Side-chain replacements in a minibinder for a plant alcohol dehydrogenase-like domain

Target, an alcohol dehydrogenase-like N-terminal domain-containing protein from Pentapetalae: MAQTTPNHTQKVSGWAAHDSSGKITPYIFTRRENGINDVTIRVLYCGICHTDLHQARNDWGITMYPIVPGHEITGVITKVGSNVKRFKEGDRVGVGCLAASCLVCEFCINSQENYCDQMQFSYNGIFWDGSITYGGYSKMLVADHRQVHRLLQIKSNIY

Starting minibinder, 63 residues: EVEFEITLTSNADDLNSASFDVEELERLMEEYPDYRVLLQFDDDGDDDDDTLSARIIAVPRPQ

Folding the sequences together gives this model.
């Protein structure tokens, strides 16, 4: 009967903070189904950065709990939407600014030191459908293909 | 090249055993400033859906 299923039907496991105690615990939530402009990514690695720690503790007063941090994601595409031509299943990809455009990633490449564009709503943000965004401390994510970049066969600096 | 590794694995009966603390992570990041700290998930599609498993690892920062 609950009609307004928001297409958040994919069960996923990850880690969340539920309050400001600093404890991050296993958490099962849902992500949207893979839409026509989306790709689904199996997460292989997610960087842990100081922003994640500050947000988990609500040091800046803006944390919406439960919070699933993580905005330095690398993984493998497992599903592509019908409009997606740039990627295919099996591609190795990265997601840094899930909701942020690539126009700010240039600074992240140069320093990565507290450049807050990573918090452009990759997590702890509001998606266009009104839902809270959850980041890369989870086994998979669904991302608009325009927020995703390919990791090619560069063998030396994958991490 | 991994400098340290912390395994986070829970049984289906007790998911709390895979918890971690931000204060401990912060201390590790400060202790190993030349390293990146990462969550690492299974990359082979393990079918242990009832078991949450990952590792926290530290790898050297790229140049």
């Amino acid at each position: 009967m609950a009609q307004t299923t928001p297409n958040h039907t994919q069960k996923v496991s990850g880690w969340a903070a539920h309050d400001s105690s600093g404890k991050i615990t296993p958490y099962i939530f849902t992500r949207r189904e893979n839409g026509i402009n989306d790709v689904t990514i199996r997460v292989l690695y997610c960087g842990i950065c100081h922003t994640d720690l500050h947000q988990a503790r609500n040091d800046w007063g803006i944390t919406m709990y439960p919070i699933v941090p993580g905005h330095e994601i690398t993984g493998v595409i497992t599903k592509v939407g019908s409009n997606v031509k740039r990627f295919k299943e099996g591609d190795r990809v990265g997601v840094g600014c899930l909701a942020a455009s690539c126009l700010v990633c240039e600074f992240c490449i140069n320093s990565q030191e507290n450049y807050c564009d990573q918090m452009q709503f990759s997590y702890n943000g509001i998606f266009w459908d009104g839902s809270i965004t959850y980041g890369g401390y989870s086994k998979m994510l669904v991302a608009d293909h325009r927020q995703v970049h390919r990791l090619l066969q560069i063998k030396s600096n994958i991490y | 090249e991994v400098e340290f590794e912390i395994t986070l694995t829970s049984n289906a009966d007790d998911l709390n055993s895979a918890s971690f603390d931000v204060e401990e992570l912060e201390r590790l990041m400060e202790e190993y400033p030349d390293y990146r700290v990462l969550l690492q998930f299974d990359d082979d599609g393990d079918d242990d859906d009832d078991t949450l498993s990952a590792r926290i690892i530290a790898v050297p920062r790229p140049q």

The binder's second strand pairs with the target backbone at Leu44, Cys46 and Ile48. Its first helix lies against target Leu53 and Arg57, while a loop and neighbouring strands surround target Trp15. All structures and binding outcomes here are predictions, with no experimental measurements behind them. Each variant is built on and compared with the reference, the best design so far. Replaced residues always belong to the binder.

1. L15E, S19E, F20I and Q40R are combined. Leu15 touches target Pro26, Ser19 meets Thr25, Phe20 contacts Trp15, Ile24 and Tyr137, and Gln40 hydrogen-bonds to Tyr45. Computed binding is essentially unchanged, and the starting design remains the reference. Glu19 gains a salt bridge to target Lys23, perhaps offsetting the lost Pro26 and Tyr137 contacts and Tyr45 hydrogen bond.

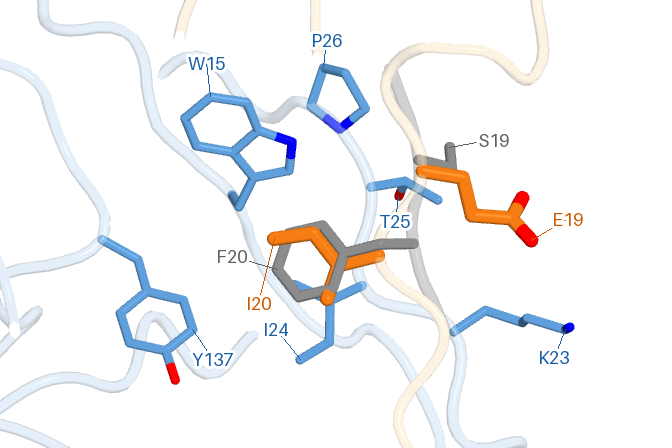
F20I and S19E near target Trp15, Lys23 and Ile24, with old side chains gray, new ones orange and target residues blue. Here and below, any dashes link polar atoms that lie close in one sampled model; only those that persist from model to model count as bonds in the text.

2. Q40R alone replaces the second-strand glutamine that hydrogen-bonds to target Tyr45. The replacement is predicted to be tolerated. Arginine still lies against the ring without that bond, which therefore seems dispensable.

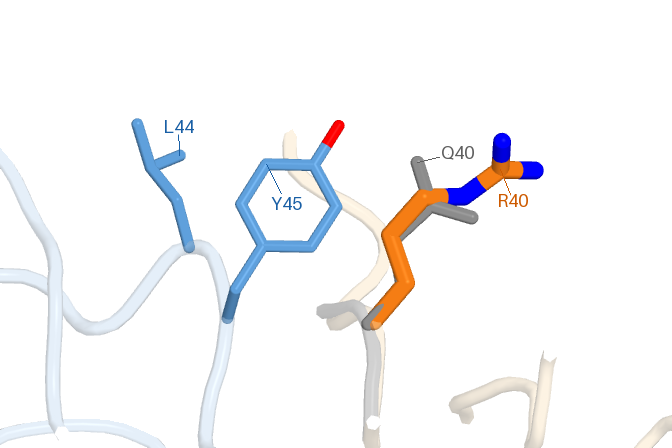
Q40R beside target Leu44 and Tyr45.

3. F41L removes a second-strand ring lodged among target Trp15, Val43, Tyr137, Ser138 and Lys139. The predicted effect is neutral. Leucine no longer reaches Trp15 or Lys139, but its remaining packing and backbone hydrogen bond to target Leu44 apparently suffice.

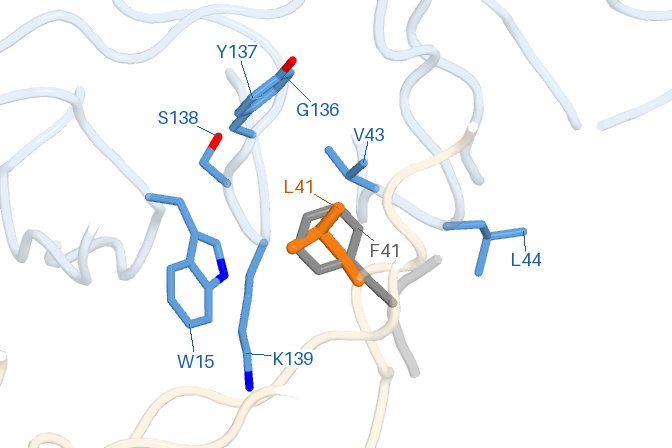
F41L among target Trp15, Val43, Tyr137 and Ser138.

4. P62R changes a tail residue that has no lasting contact with the target. Computed binding holds level. Arginine reaches target Tyr159, but touching this chain end seems to add little.

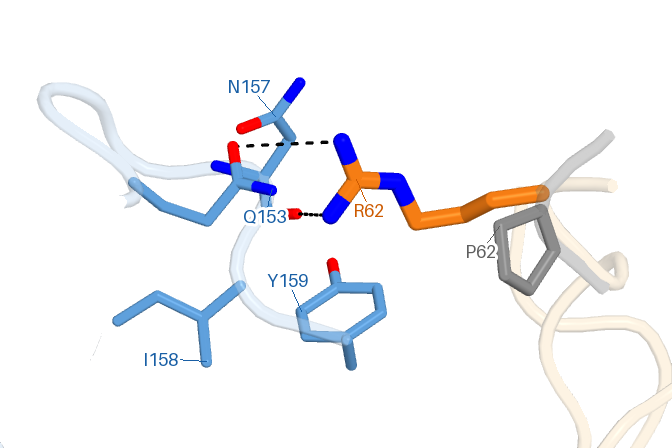
P62R near target Ile158 and Tyr159.

5. R36M replaces the second-strand arginine that forms a salt bridge with target Glu72. The variant is a comparable predicted binder. Methionine rests against target Tyr159 instead, so either the ion pair contributes little or the new contact compensates.

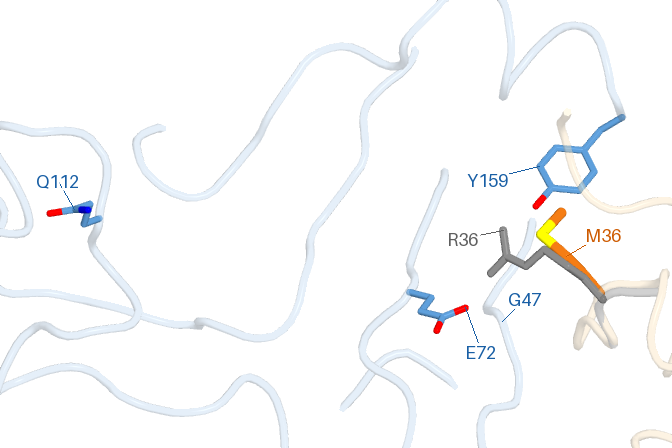
R36M with target Glu72 and Tyr159.

6. L8I, L25Q, R36A and P62A come together. Leu8 contacts target Trp15, helical Leu25 covers Ile48 and Leu53, Arg36 pairs with Glu72, and Pro62 lies free of the target. Computed binding goes down, and the variant is discarded. Ile8 keeps its contact, but the salt bridge disappears and Gln25 only grazes its partners. A polar amide on this hydrophobic patch is a plausible cause, though it is not tested alone.

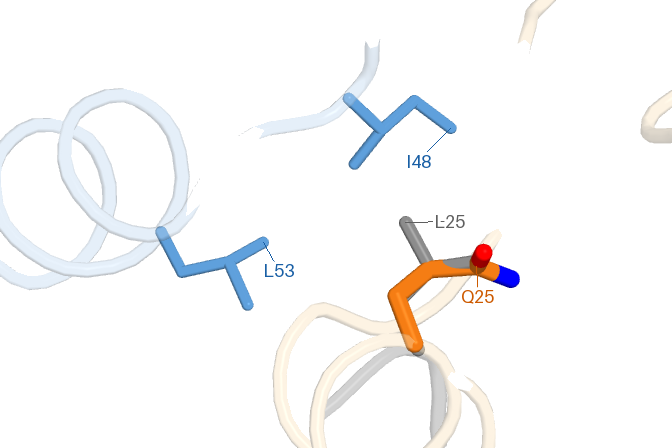
L25Q opposite target Ile48 and Leu53.

7. L25F, R36F, L38M and F41L are combined. Leu25 meets target Ile48 and Leu53, Arg36 pairs with Glu72, Leu38 skims the surface around Tyr45, and Phe41 sits between Trp15 and Tyr137. This is a poorer predicted binder. Phe25 keeps its partners, and Phe36 and Met38 reach target Ile158, but Leu41 misses Trp15, Tyr137 and Lys139. Binder Leu8 also loses Trp15, and Phe20 loses Tyr137. Since F41L alone is tolerated, the added bulk elsewhere may disturb the fit.

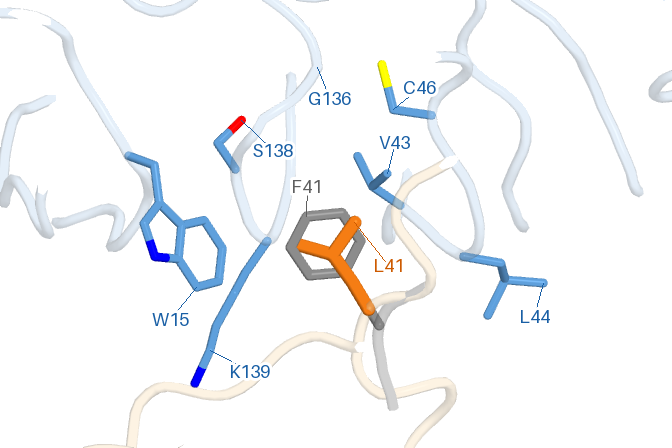
F41L with target Trp15, Val43 and Ser138.

8. V59Y enlarges a third-strand residue touching target Tyr159. Computed binding stays about the same. Tyrosine contacts target Ile158 instead, apparently an even trade, while binder Leu25 loses touch with target Leu53.

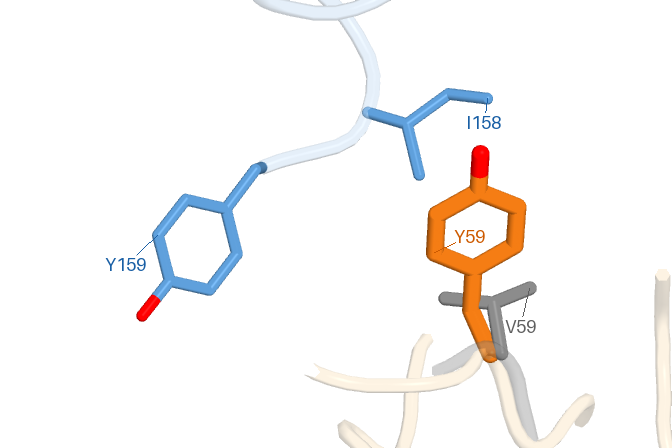
V59Y beside target Ile158 and Tyr159.

9. L15P, F20I, D43Y and A54N are introduced together. Leu15 touches target Pro26, Phe20 contacts Trp15, Ile24 and Tyr137, Asp43 meets Leu44, and Ala54 lies against Trp15. The predicted effect is positive, and this variant becomes the reference. Tyr43 lies along target Arg42, Val43 and Lys139, hydrogen-bonding to the backbone of the latter two. Asn54 hydrogen-bonds to target Trp15, and binder Asp21 gains a salt bridge to Lys23. Pro15 makes only glancing contact, and Ile20 gives up Tyr137. The new packing and polar bonds could explain the gain, but no single replacement can be credited.

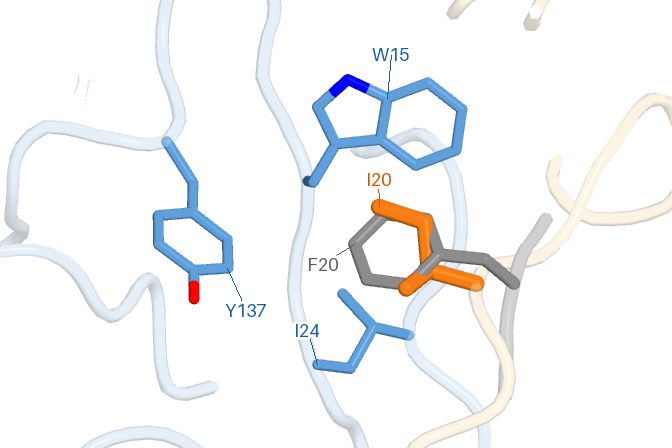
F20I with target Trp15, Ile24 and Tyr137.

10. V37I extends a second-strand residue that meets target Ile48 through both its side chain and a backbone hydrogen bond. The predicted effect is negligible. Isoleucine preserves both interactions, as suits another β-branched residue in a strand.

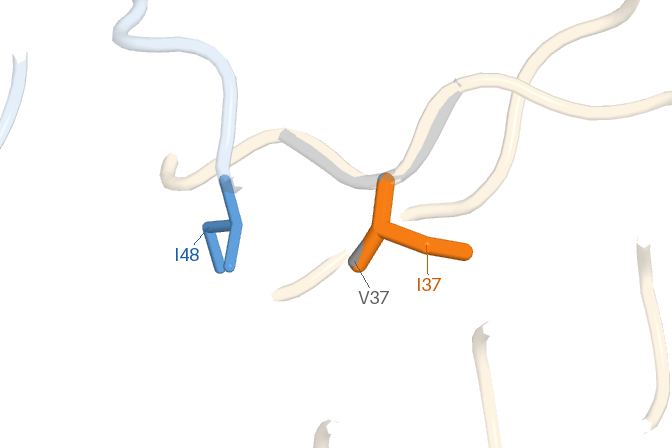
V37I against target Ile48.

11. S10A removes the hydroxyl from a first-strand serine that only brushes target Trp15 and Pro26. The replacement is predicted to be advantageous and is carried into the reference. Alanine now settles against Trp15, probably because a methyl group suits the indole better than a hydroxyl, which is costly to strip of water.

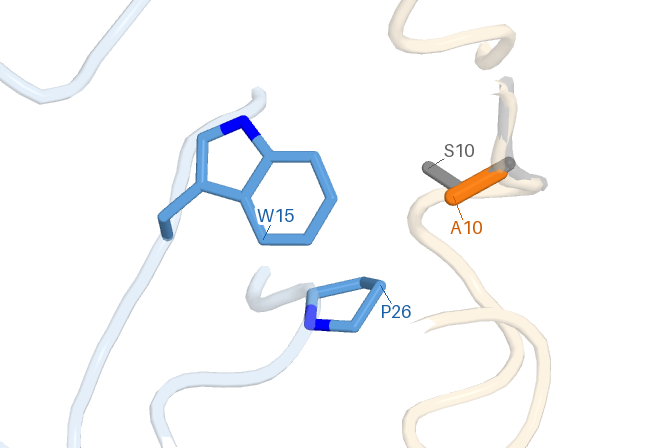
S10A near target Trp15 and Pro26.

12. V37L returns to the valine paired with target Ile48. Computed binding is again level. Leucine keeps the packing and backbone bond, suggesting that this position accepts several aliphatic shapes.

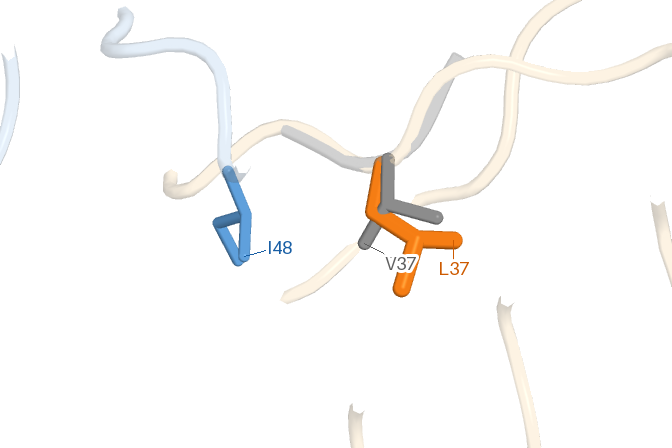
V37L against target Ile48.

13. A18G removes a loop methyl group that touches target Trp15. The change is predicted to be tolerated. Glycine scarcely reaches the target, and binder Asn54 also loses its packing against Trp15, so these particular contacts appear to matter little.

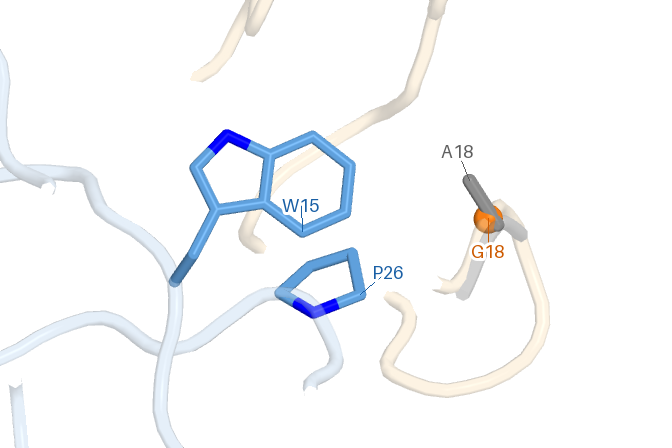
A18G near target Trp15 and Pro26.

14. S19E alters a loop serine lying loosely near target Lys23 and Thr25. The variant is expected to bind about as well as the reference and is not retained. Glutamate forms a salt bridge with Lys23, which may add little because binder Asp21 already pairs with that lysine.

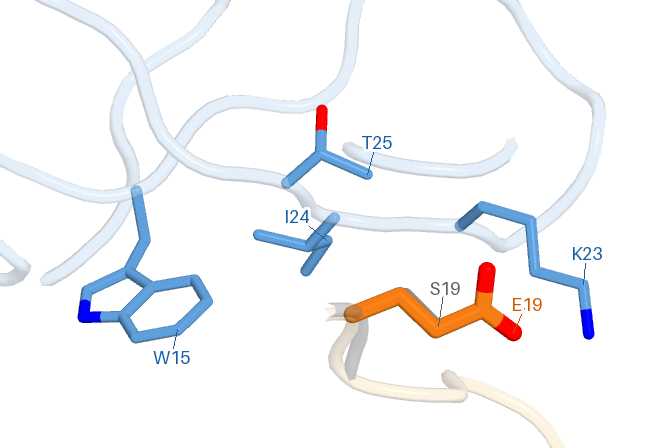
S19E with target Lys23 and Thr25.

15. E26F, Q40I, N54D and I56W are combined. Glu26 touches target Leu53 and pairs with Arg57, Gln40 lies against Tyr45, Asn54 hydrogen-bonds to Trp15, and Ile56 meets Ile48. The variant is expected to be a weaker binder. Phe26 and Trp56 spread over more of the target, Ile40 and Asp54 keep their contacts, and binder Glu23 takes over the bridge to Arg57. However, binder Ala12 loses target Ser13 and Ile28, and Ala18 loses Trp15. Crowding or a charge beside the indole may be responsible, but the contacts do not settle it.

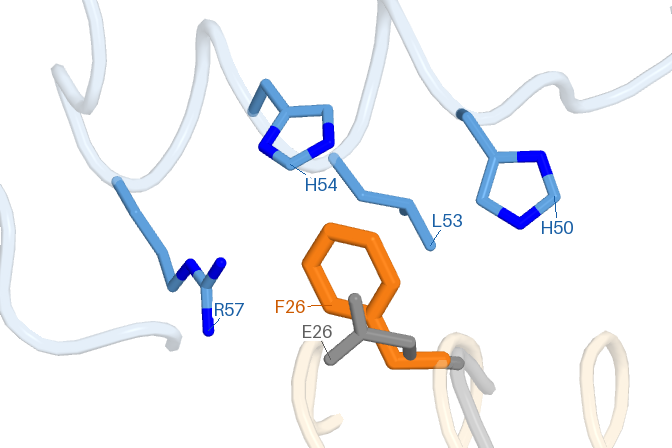
E26F among target His50, Leu53, His54 and Arg57.

16. M29L changes a helix residue spanning target Ile48, Cys49, His50 and Leu53. Computed binding shows no clear change. The shorter leucine misses Ile48 but keeps the rest, which seems to be enough.

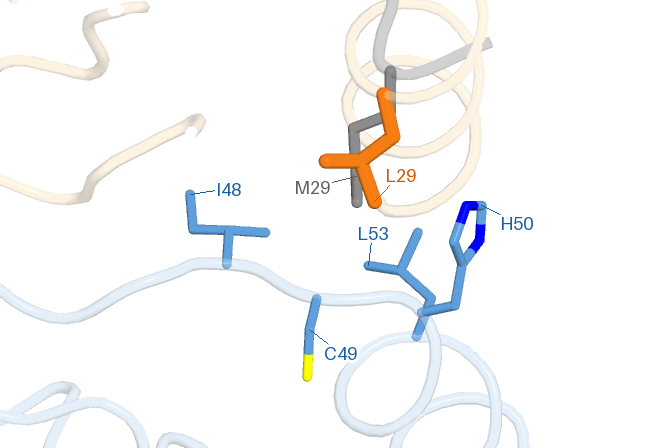
M29L with target Ile48, Cys49, His50 and Leu53.

17. V22H, M29F, L39F and T51D come together. Val22 hydrogen-bonds to the backbone of target Gly22 and nestles among Ile24, Leu53 and Arg57. Met29 covers target Ile48 through His50 and Leu53, Leu39 meets Cys46, Ile48 and Tyr137, and the Thr51 backbone bonds to Lys139. Computed binding goes down sharply. His22 bonds to the target Ser21 backbone instead and loses Gly22, Ile24 and Leu53, while binder Asp21 loses its salt bridge. The other replaced positions keep their partners, with Phe39 adding Trp15. A poor fit of the larger, polar histidine is the likeliest reading, although the new phenylalanines may also crowd the interface.

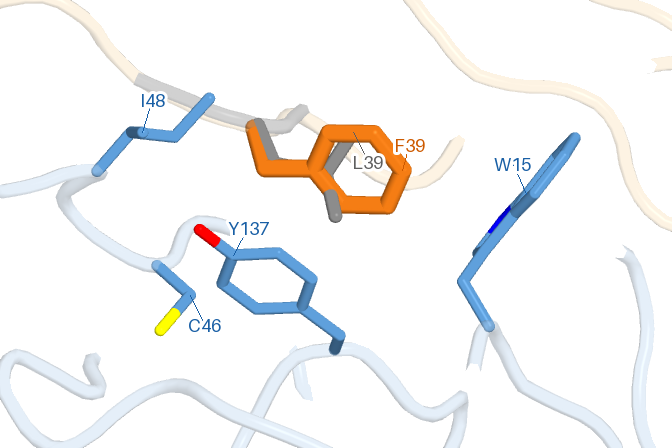
L39F among target Trp15, Cys46, Ile48 and Tyr137.

18. A10H, D21S, L25S and M29F are combined. Ala10 touches target Trp15, Asp21 pairs with Lys23, and Leu25 and Met29 share the patch around Ile48 and Leu53. The combination is predicted to be damaging. His10 meets target Pro26 instead of Trp15, Ser21 has no salt bridge, and Ser25 loses Ile48, while Phe29 keeps the methionine's contacts. Reduced hydrophobic packing is a likely cause, but the contributions cannot be separated.

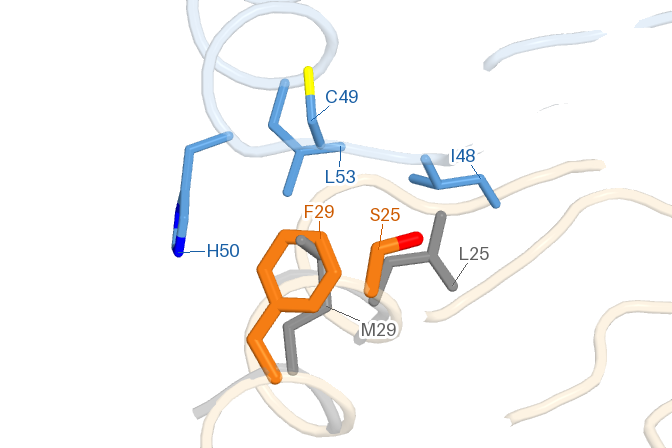
M29F and L25S facing target Ile48, Cys49, His50 and Leu53.

The best design is variant 11, which carries S10A, L15P, F20I, D43Y and A54N. It is a far better predicted binder than the starting design, with a confidently modelled interface.

Final sequence: EVEFEITLTANADDPNSASIDVEELERLMEEYPDYRVLLQFDYDGDDDDDTLSNRIIAVPRPQ

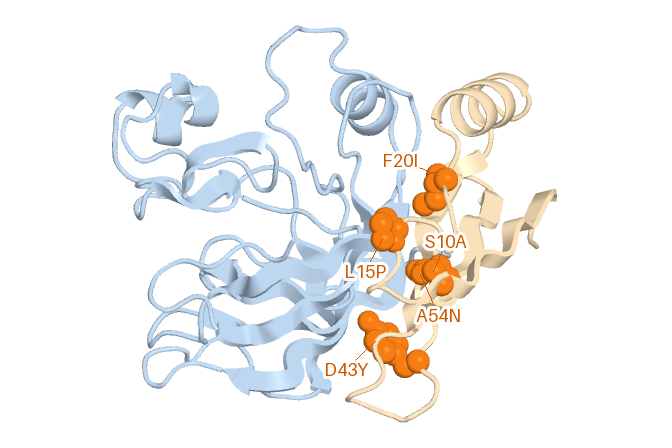
The final complex, with the target pale blue, the binder pale orange and side chains that differ from the start as orange spheres.

The predictions favor a binder that pairs with the target backbone through positions 37, 39 and 41 on one side and 20 and 22 on the other, and closely surrounds target Trp15. Beside that indole, alanine is preferred to serine at binder position 10, the only gain traced to a single replacement. Tyr43 and Asn54, which combine packing with hydrogen bonds, are favored as part of a group with Pro15 and Ile20.

The target's Ile48 and Leu53 patch appears to want moderately sized hydrophobic side chains: Val22, Leu25, methionine or leucine at 29, and valine, isoleucine or leucine at 37. Position 41 accepts phenylalanine or leucine. Added salt bridges to target Lys23 and new contacts with its chain end bring no predicted gain. The features to avoid, each inferred from combined replacements, are polar residues at binder positions 22 and 25, histidine at 10, and several bulky aromatics introduced at once.